Student: The target is a PRC-barrel domain-containing protein: MGVVEETQVVKNTTFLPATEIKGSRVVNVKEENLGKIEEIMIDLERGRVAYAVLSFGGLLGIGNKKFAIPWESLERNRDDYILRVDKSVLEKSEGFEKEEWSLNRDELANVYKRFGIQPYWK

The starting nanobody is: QLQLVESGGGLVQAGGSLRLSCTASGSAFSMGWFRQGPGKEREFVAVINGYSGSTYYVDSVKGRFTISRDNAKNTLYLQMNSLKSEDTAVYYCAAQQVLSFSDADYWGKGTRVTVSS

Co-folded model of the target and the binder:
């Protein structure tokens, strides 16, 4: 294996390696740090990214909260992703544990509904 | 504590229009409408994201209902066109201030819509 981390040139924003997406910083429109994309969940049946798992907060790297974020809610801006939400909303929310990342279709529909996004599979 | 007050319900003939309003005492992550028809469980109607402005509708109202908001007045609207008898229900304004698994954190008392044939 060649140990080459190929940084995609910004001009090719149509396609990105999954490894470049994971770990990307997430900010809101006020440029507050909301955390990072910890995981990308792919809908194997439809061949697309369905949702991301946002890792938010954590004091001294402990106690991170996890949130399922519809893929349509994340906007790429250079090296960051933008999620249009106040930081306080995430601070007040409970989030879920790592084992709860694998949502079924009904759970994902509820996530899309909460964000006001029409489910792509309907 | 977020308070939600609905208005605009009434009696209307099939094919008619109504606009519901919901005044909120503050902002929310998302706001929306649910309804409960006679002898039925409460069902989702529409939601708008308070930050992105994205909207989502239940299939039975798509193309007939439009959800919108006026941020300056903290007011949510539901424009209901081409009303049908099956739209008869008590309509509830609902809001989420945080991300949770429940349908909403706060509910209004409801406003009744009756569609006569």
């Amino acid at each position: 294996m060649g140990v080459v981390e190929e940084t995609q040139v910004v001009k090719n924003t149509t396609f990105l390696p999954a490894t470049e997406i994971k770990g990307s910083r997430v900010v809101n429109v006020k440029e507050e740090n909301l955390g990072k994309i910890e995981e990308i969940m792919i809908d194997l049946e439809r061949g697309r990214v369905a949702y991301a798992v946002l890792s938010f907060g954590g004091l001294l790297g402990i106690g991170n909260k996890k949130f399922a974020i519809p893929w349509e809610s994340l906007e790429r801006n250079r090296d960051d992703y933008i999620l249009r939400v106040d930081k306080s909303v995430l601070e007040k929310s409970e989030g879920f544990e790592k084992e709860e990342w694998s949502l079924n279709r009904d759970e994902l529909a509820n996530v899309y509904k909460r964000f006001g996004i029409q489910p792509y599979w309907k | 504590q977020l308070q939600l007050v609905e208005s605009g319900g009434g009696l209307v003939q099939a094919g008619g229009s109504l606009r519901l309003s919901c005044t909120a005492s503050g902002s929310a992550f998302s706001m929306g409408w649910f309804r409960q028809g006679p002898g039925k469980e409460r069902e989702f109607v529409a939601v708008i994201n308070g930050y992105s402005g994205s909207t989502y509708y239940v299939d039975s109202v798509k193309g007939r209902f439009t959800i919108s908001r006026d941020n300056a007045k903290n007011t949510l609207y539901l424009q209901m066109n081409s009303l049908k008898s099956e739209d008869t229900a008590v309509y509830y304004c609902a809001a989420q201030q945080v991300l949770s698994f429940s349908d909403a954190d706060y509910w209004g008392k409801g406003t009744r819509v009756t569609v006569s044939s």

Tutor: Every structure and binding effect we discuss is computed rather than measured.

Student: What happens to binding when the first round puts F29W into the binder?

Tutor: It likely drops sharply. F29 rests against target V85, V89, R114 and F115, whereas the tryptophan variant has no reliable bound arrangement. The larger ring probably overfills this space. The starting design remains our baseline, the best design so far.

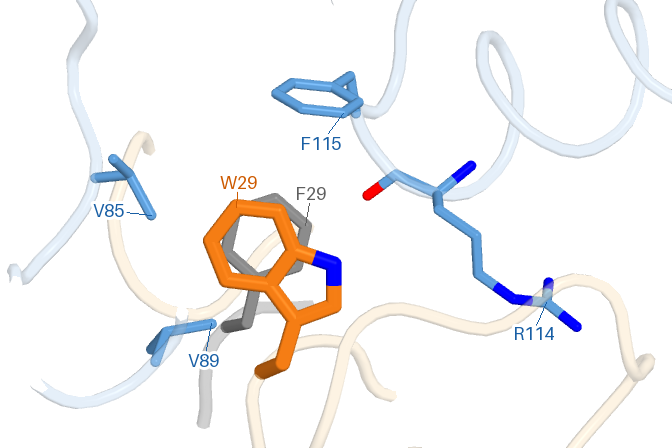
F29W is shown with the old side chain in gray, the new one in orange, and target V85, V89, R114 and F115 in blue. In every panel, a dashed line is a polar contact in that particular model; the description keeps to bonds found in a majority of the models.

Student: Is the variant with S52W and Q97L a stronger binder?

Tutor: No, it is predicted to bind about as well, so neither mutation is kept. S52 touches target R84, and tryptophan also reaches target S73, L83 and F115. Binder position 97 only grazes target V89 either way. Elsewhere, binder K62 loses its hydrogen bond to target Q118 while binder S54 gains one to the backbone of target G116, so gains and losses may cancel.

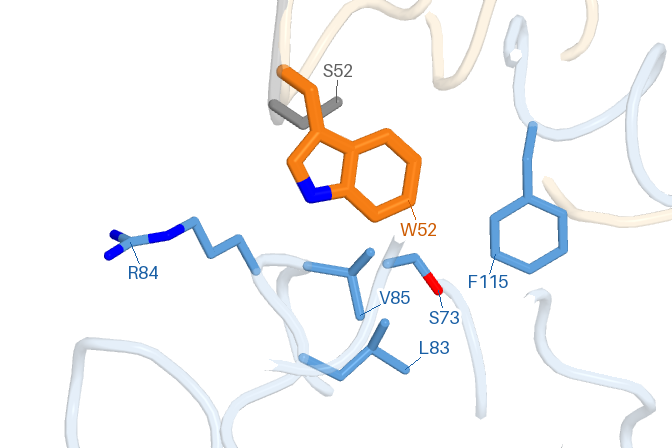
S52W is shown with target S73, L83, R84, V85 and F115.

Student: Is V98T with F101P predicted to improve on the baseline?

Tutor: Yes, it is an improvement, and both mutations carry forward. Threonine keeps valine's contacts with target K92 and S93, polar neighbors that may suit its hydroxyl. Proline gives up the ring's contact with target F96 and just brushes target R114, which gains a hydrogen bond from the backbone of binder L99. Proline may stiffen the loop usefully, but neither mutation can take sole credit.

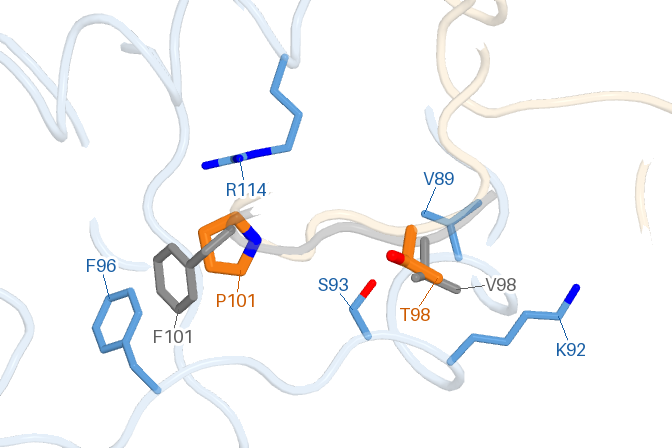
V98T and F101P are shown with target V89, K92, S93, F96 and R114.

Student: Would L99I help or hurt the interaction?

Tutor: It is predicted to hurt badly and is dropped. L99 nestles against target F67, V89, L90 and F115, while its backbone hydrogen-bonds to target S93 and R114. With isoleucine, no convincing complex emerges. It is similarly hydrophobic but branches closer to the backbone, which the loop as it stands may not accommodate.

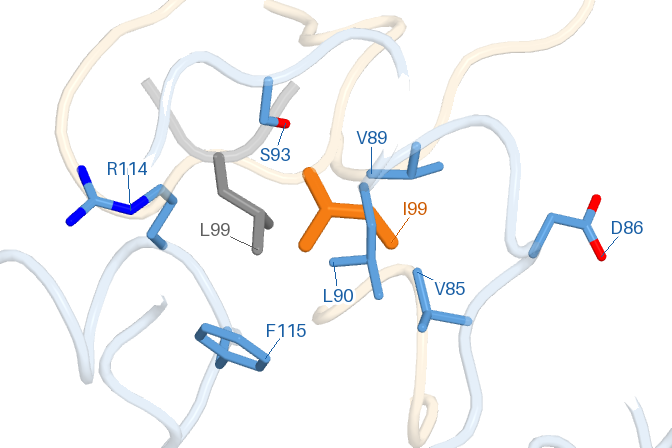
L99I is overlaid on the baseline's pose beside target V89, L90, S93, R114 and F115.

Student: How do you rate S54A as a change to binding?

Tutor: Harmful, most likely, so serine stays. Both residues touch target G116, but neighboring binder T55 loses its backbone hydrogen bond to that glycine. A new bond from binder S102 to target E94 apparently does not compensate.

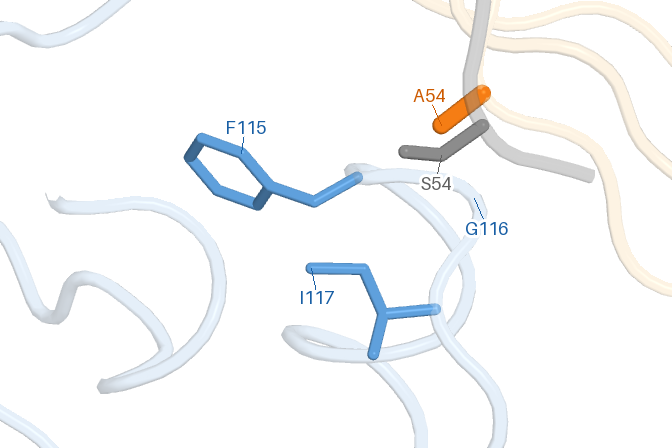
S54A is shown with target F115, G116 and I117.

Student: What happens to binding with S100G?

Tutor: It likely goes down, and the baseline stands. Serine and glycine both make a backbone hydrogen bond to target R114, so the contacts do not explain the decline. Glycine's flexibility might be costly in this version of the loop.

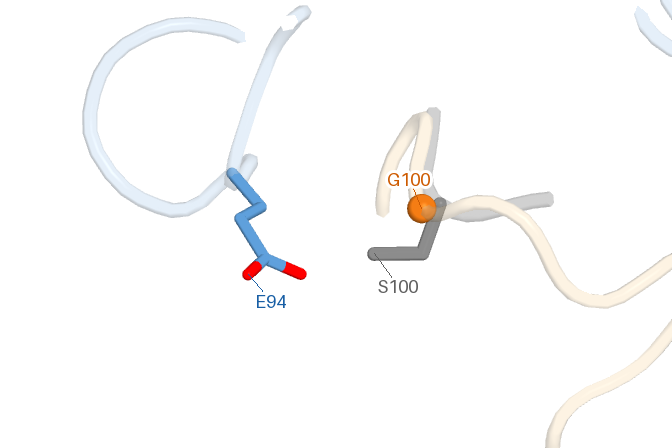
S100G is shown with target E94.

Student: Is the L99Q variant a stronger binder?

Tutor: No, it is predicted to be far weaker, with no dependable placement on the target. Glutamine would bring a polar amide among target F67, V89, L90 and F115, whose side chains offer no hydrogen bonds. Burying it there is probably costly, and leucine stays.

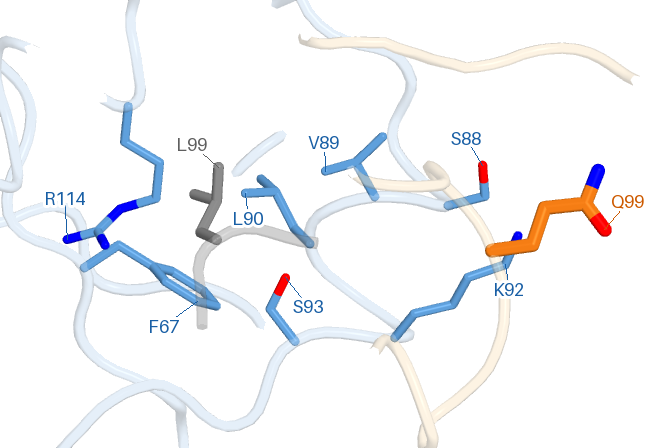
L99Q is overlaid on the baseline's pose beside target F67, V89, L90, S93 and R114.

Student: Is A104F expected to improve on the baseline?

Tutor: Yes, and it becomes the new baseline. Neither alanine nor phenylalanine touches the target consistently here. Target R114 even loses its contact with binder F29 and its hydrogen bonds to the backbones of binder L99 and S100. The contacts leave this gain unexplained.

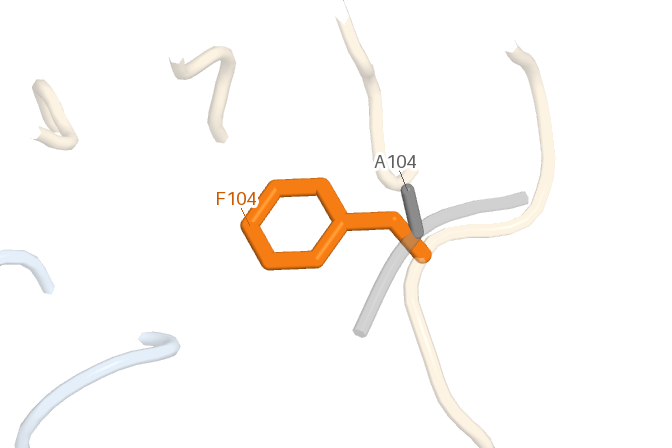
A104F is shown with no target residue near enough to draw.

Student: Would N49L help or hurt?

Tutor: It is expected to hurt greatly, so asparagine stays. N49 lies against target F115 and hydrogen-bonds to its backbone. Leucine is similar in size, but its side chain cannot make that bond, which may be why the variant has no trustworthy pose.

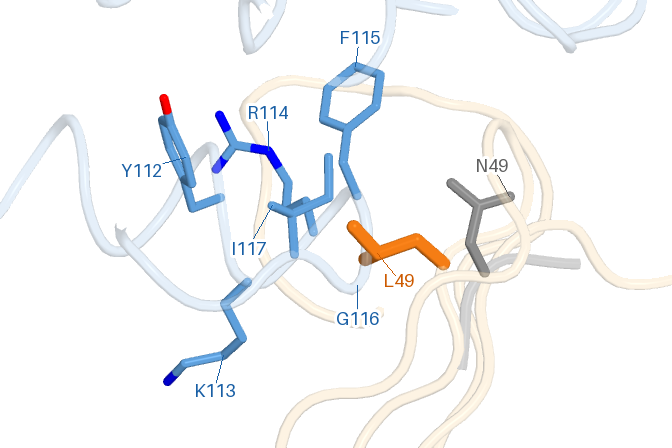
N49L is overlaid on the baseline's pose beside target K113, R114, F115 and G116.

Student: How do you rate Q96V?

Tutor: Beneficial, most likely, and it joins the baseline. Valine touches target R114 as glutamine does. Binder F104 now meets target K113, although binder F29 loses touch with target V89. The compact valine may let F104 settle against the hydrocarbon stretch of that lysine.

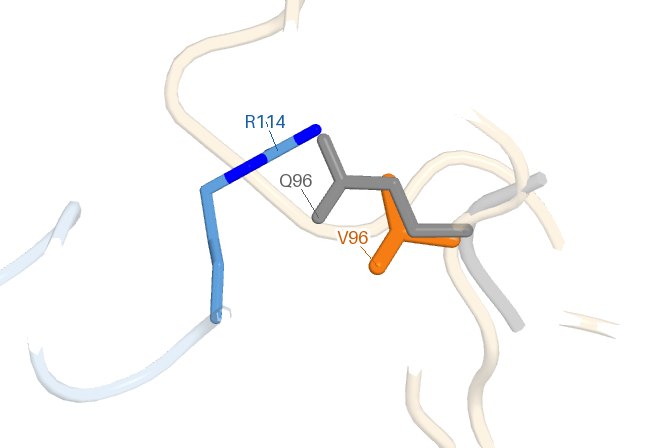
Q96V is shown with target R114.

Student: What happens to binding with F29E and L99Y together?

Tutor: It likely falls steeply, with no credible complex, and both are discarded. In the baseline, F29 contacts target V85, R114 and F115, and L99 fills the hydrophobic patch around target F67. Glutamate brings charge to largely nonpolar surroundings, and tyrosine adds bulk and a hydroxyl. Either or both could be responsible.

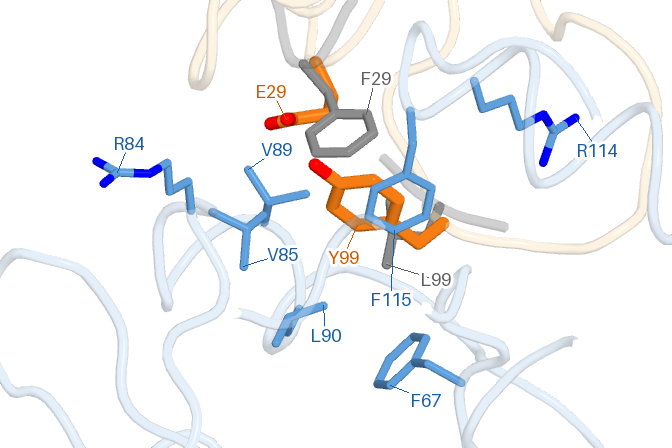
F29E and L99Y are shown with target F67, V85, V89, L90, R114 and F115.

Student: Does S30Y make a stronger binder?

Tutor: No, a much weaker one is predicted, so serine stays. S30 hydrogen-bonds to the backbone of target R114, while the tyrosine variant cannot be placed with confidence. A large ring probably has no room so close to the target's main chain.

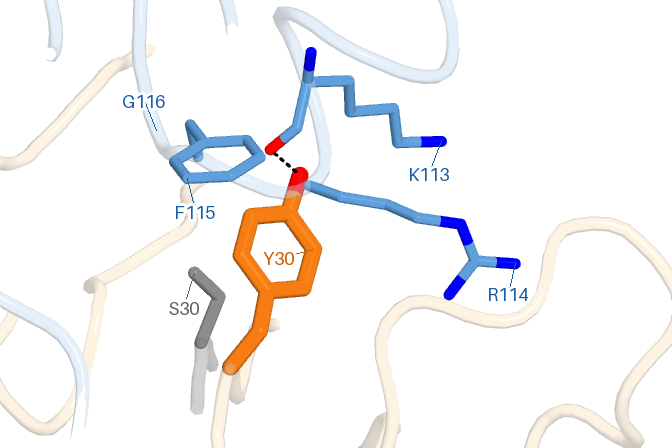
S30Y is shown with target K113, R114, F115 and G116.

Student: Is the reversion T98V predicted to improve on the baseline?

Tutor: No, it is roughly equal, and threonine stays. Valine preserves the contacts with target K92 and S93 and the backbone hydrogen bond to target R114. The hydroxyl seems dispensable here, hinting that F101P matters more in the third round, though the surrounding loop now differs.

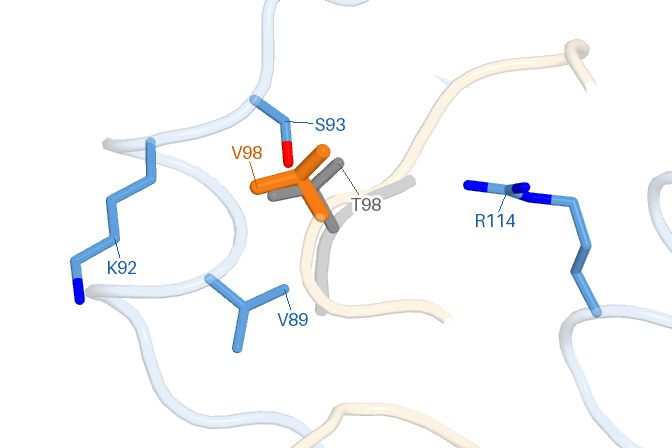
T98V is shown with target V89, K92, S93 and R114.

Student: Would N49F with T98W help or hurt?

Tutor: The pair is predicted to hurt severely, leaving no reliable pose, and is dropped. Phenylalanine cannot make N49's hydrogen bond to the backbone of target F115, echoing N49L. Tryptophan may also crowd T98's place beside target K92 and S93. This round cannot separate the two effects.

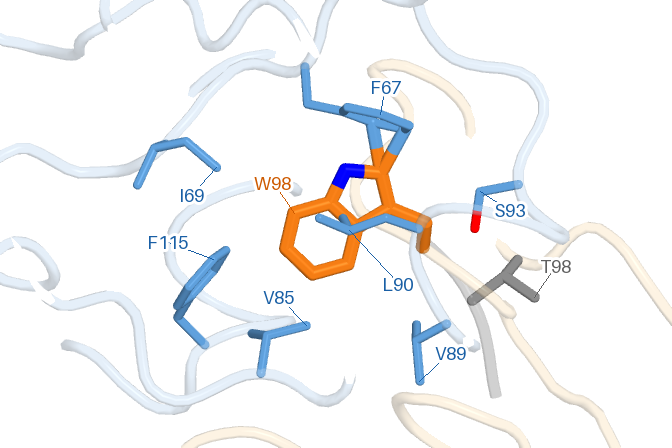
T98W is shown with target F67, I69, V85, V89, L90, S93 and F115.

Student: How do you rate T98K?

Tutor: Neutral, most likely, so the baseline stands. Lysine still touches target S93 but loses target K92 and the backbone hydrogen bond to target R114. Meanwhile, binder F29 regains target V89. The position seems tolerant, perhaps because a flexible side chain can turn its charge toward water.

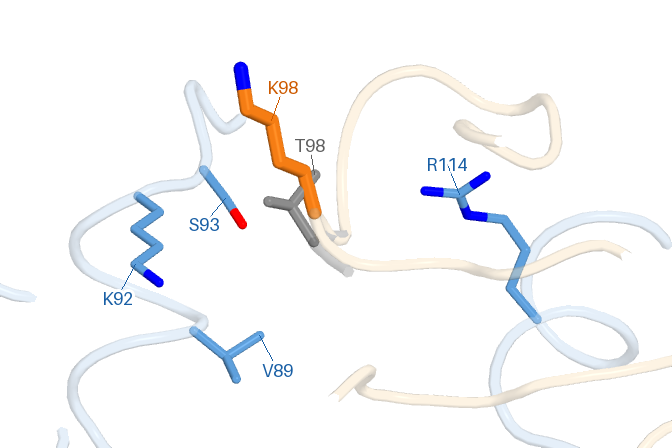
T98K is shown with target V89, K92, S93 and R114.

Student: What happens to binding with Y51A?

Tutor: It likely goes down, so tyrosine stays. Y51 spreads across target R84, V85, D86 and V89 and hydrogen-bonds to that aspartate. Alanine reaches only target R84. Losing both the ring's broad surface and the polar bond plausibly explains the decline.

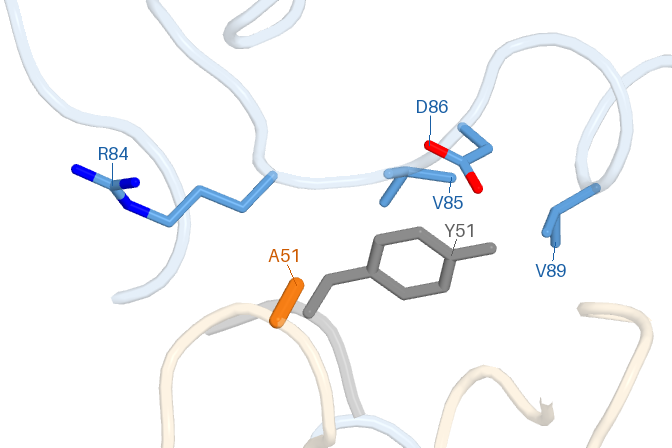
Y51A is shown with target R84, V85, D86 and V89.

Student: Is the variant combining L99I and S100G a stronger binder?

Tutor: Yes, it is predicted to be stronger, and both are kept. I99 retains target F67, L90 and F115 and the backbone hydrogen bond to target S93, while target V89 is now contacted by binder F29. G100 gives up serine's bond to the backbone of target E94 and lightly touches target N110, V111 and R114. Binder N49 shifts its hydrogen bond from the backbone of target F115 to that of target R114.

Each mutation alone lowers predicted binding in an earlier round, so glycine may give the loop the freedom to seat isoleucine. However, this baseline also carries A104F and Q96V, which could contribute to the reversal.

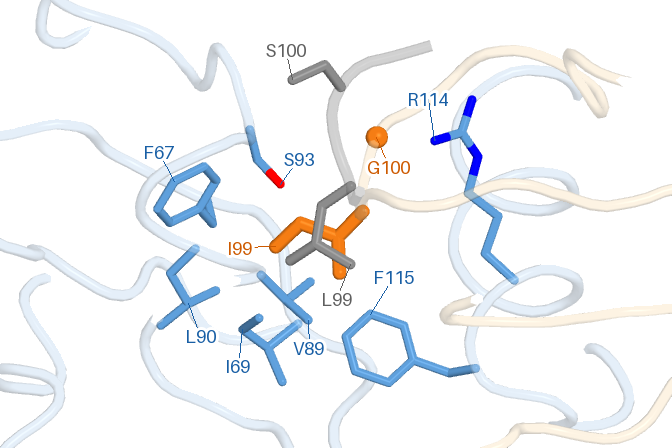
L99I and S100G are shown with target F67, I69, V89, L90, S93, R114 and F115.

Student: Which design is best overall?

Tutor: This one, carrying Q96V, V98T, L99I, S100G, F101P and A104F. It is predicted to bind far better than the start, and its interface is modelled with confidence.

Its sequence is: QLQLVESGGGLVQAGGSLRLSCTASGSAFSMGWFRQGPGKEREFVAVINGYSGSTYYVDSVKGRFTISRDNAKNTLYLQMNSLKSEDTAVYYCAAVQTIGPSDFDYWGKGTRVTVSS

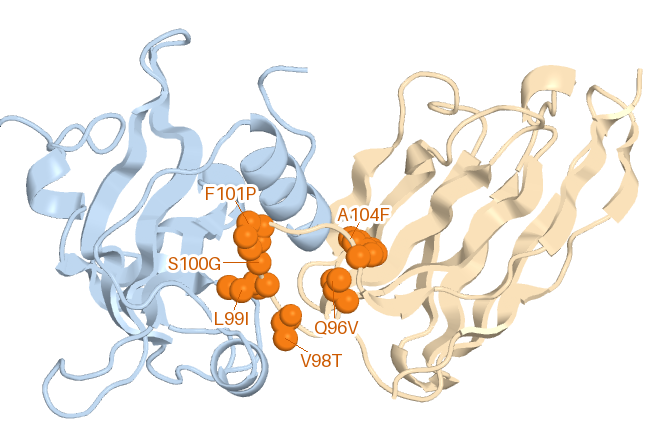
The whole final complex shows the target in pale blue and the binder in pale orange, with side chains that differ from the start as orange spheres.

Student: What does this target want from a binder?

Tutor: The predictions favor well-fitted hydrophobic side chains against target F67, V85, V89, L90 and F115. On the binder, that means phenylalanine at 29 and leucine or isoleucine at 99, with isoleucine favored only in the loop that also has G100, V96 and F104. They also favor compact hydrogen-bonding residues near the target's backbone at R114 and F115, namely binder S30 and N49. Binder position 51 does better with tyrosine, which bonds to target D86, and position 54 with serine, than either does with alanine.

In the final model, the binder's long loop gathers around target K113 and R114. Binder V96 and F104 supply packing, binder T98 and S102 hydrogen-bond to the arginine, and binder D103 forms a salt bridge with the lysine. Binder P101 rests on target E107 nearby. Binder position 98 is forgiving, with threonine, valine and lysine faring about equally.

The predictions disfavor extra bulk at binder positions 29 and 30, a nonpolar residue at 49 and glutamine at 99. Glutamate at 29, tyrosine at 99 and tryptophan at 98 are suspect too, though each appears only in a pair. They also favor judging loop mutations together, since a side chain that costs predicted binding in one loop can belong to a better design once its neighbors change.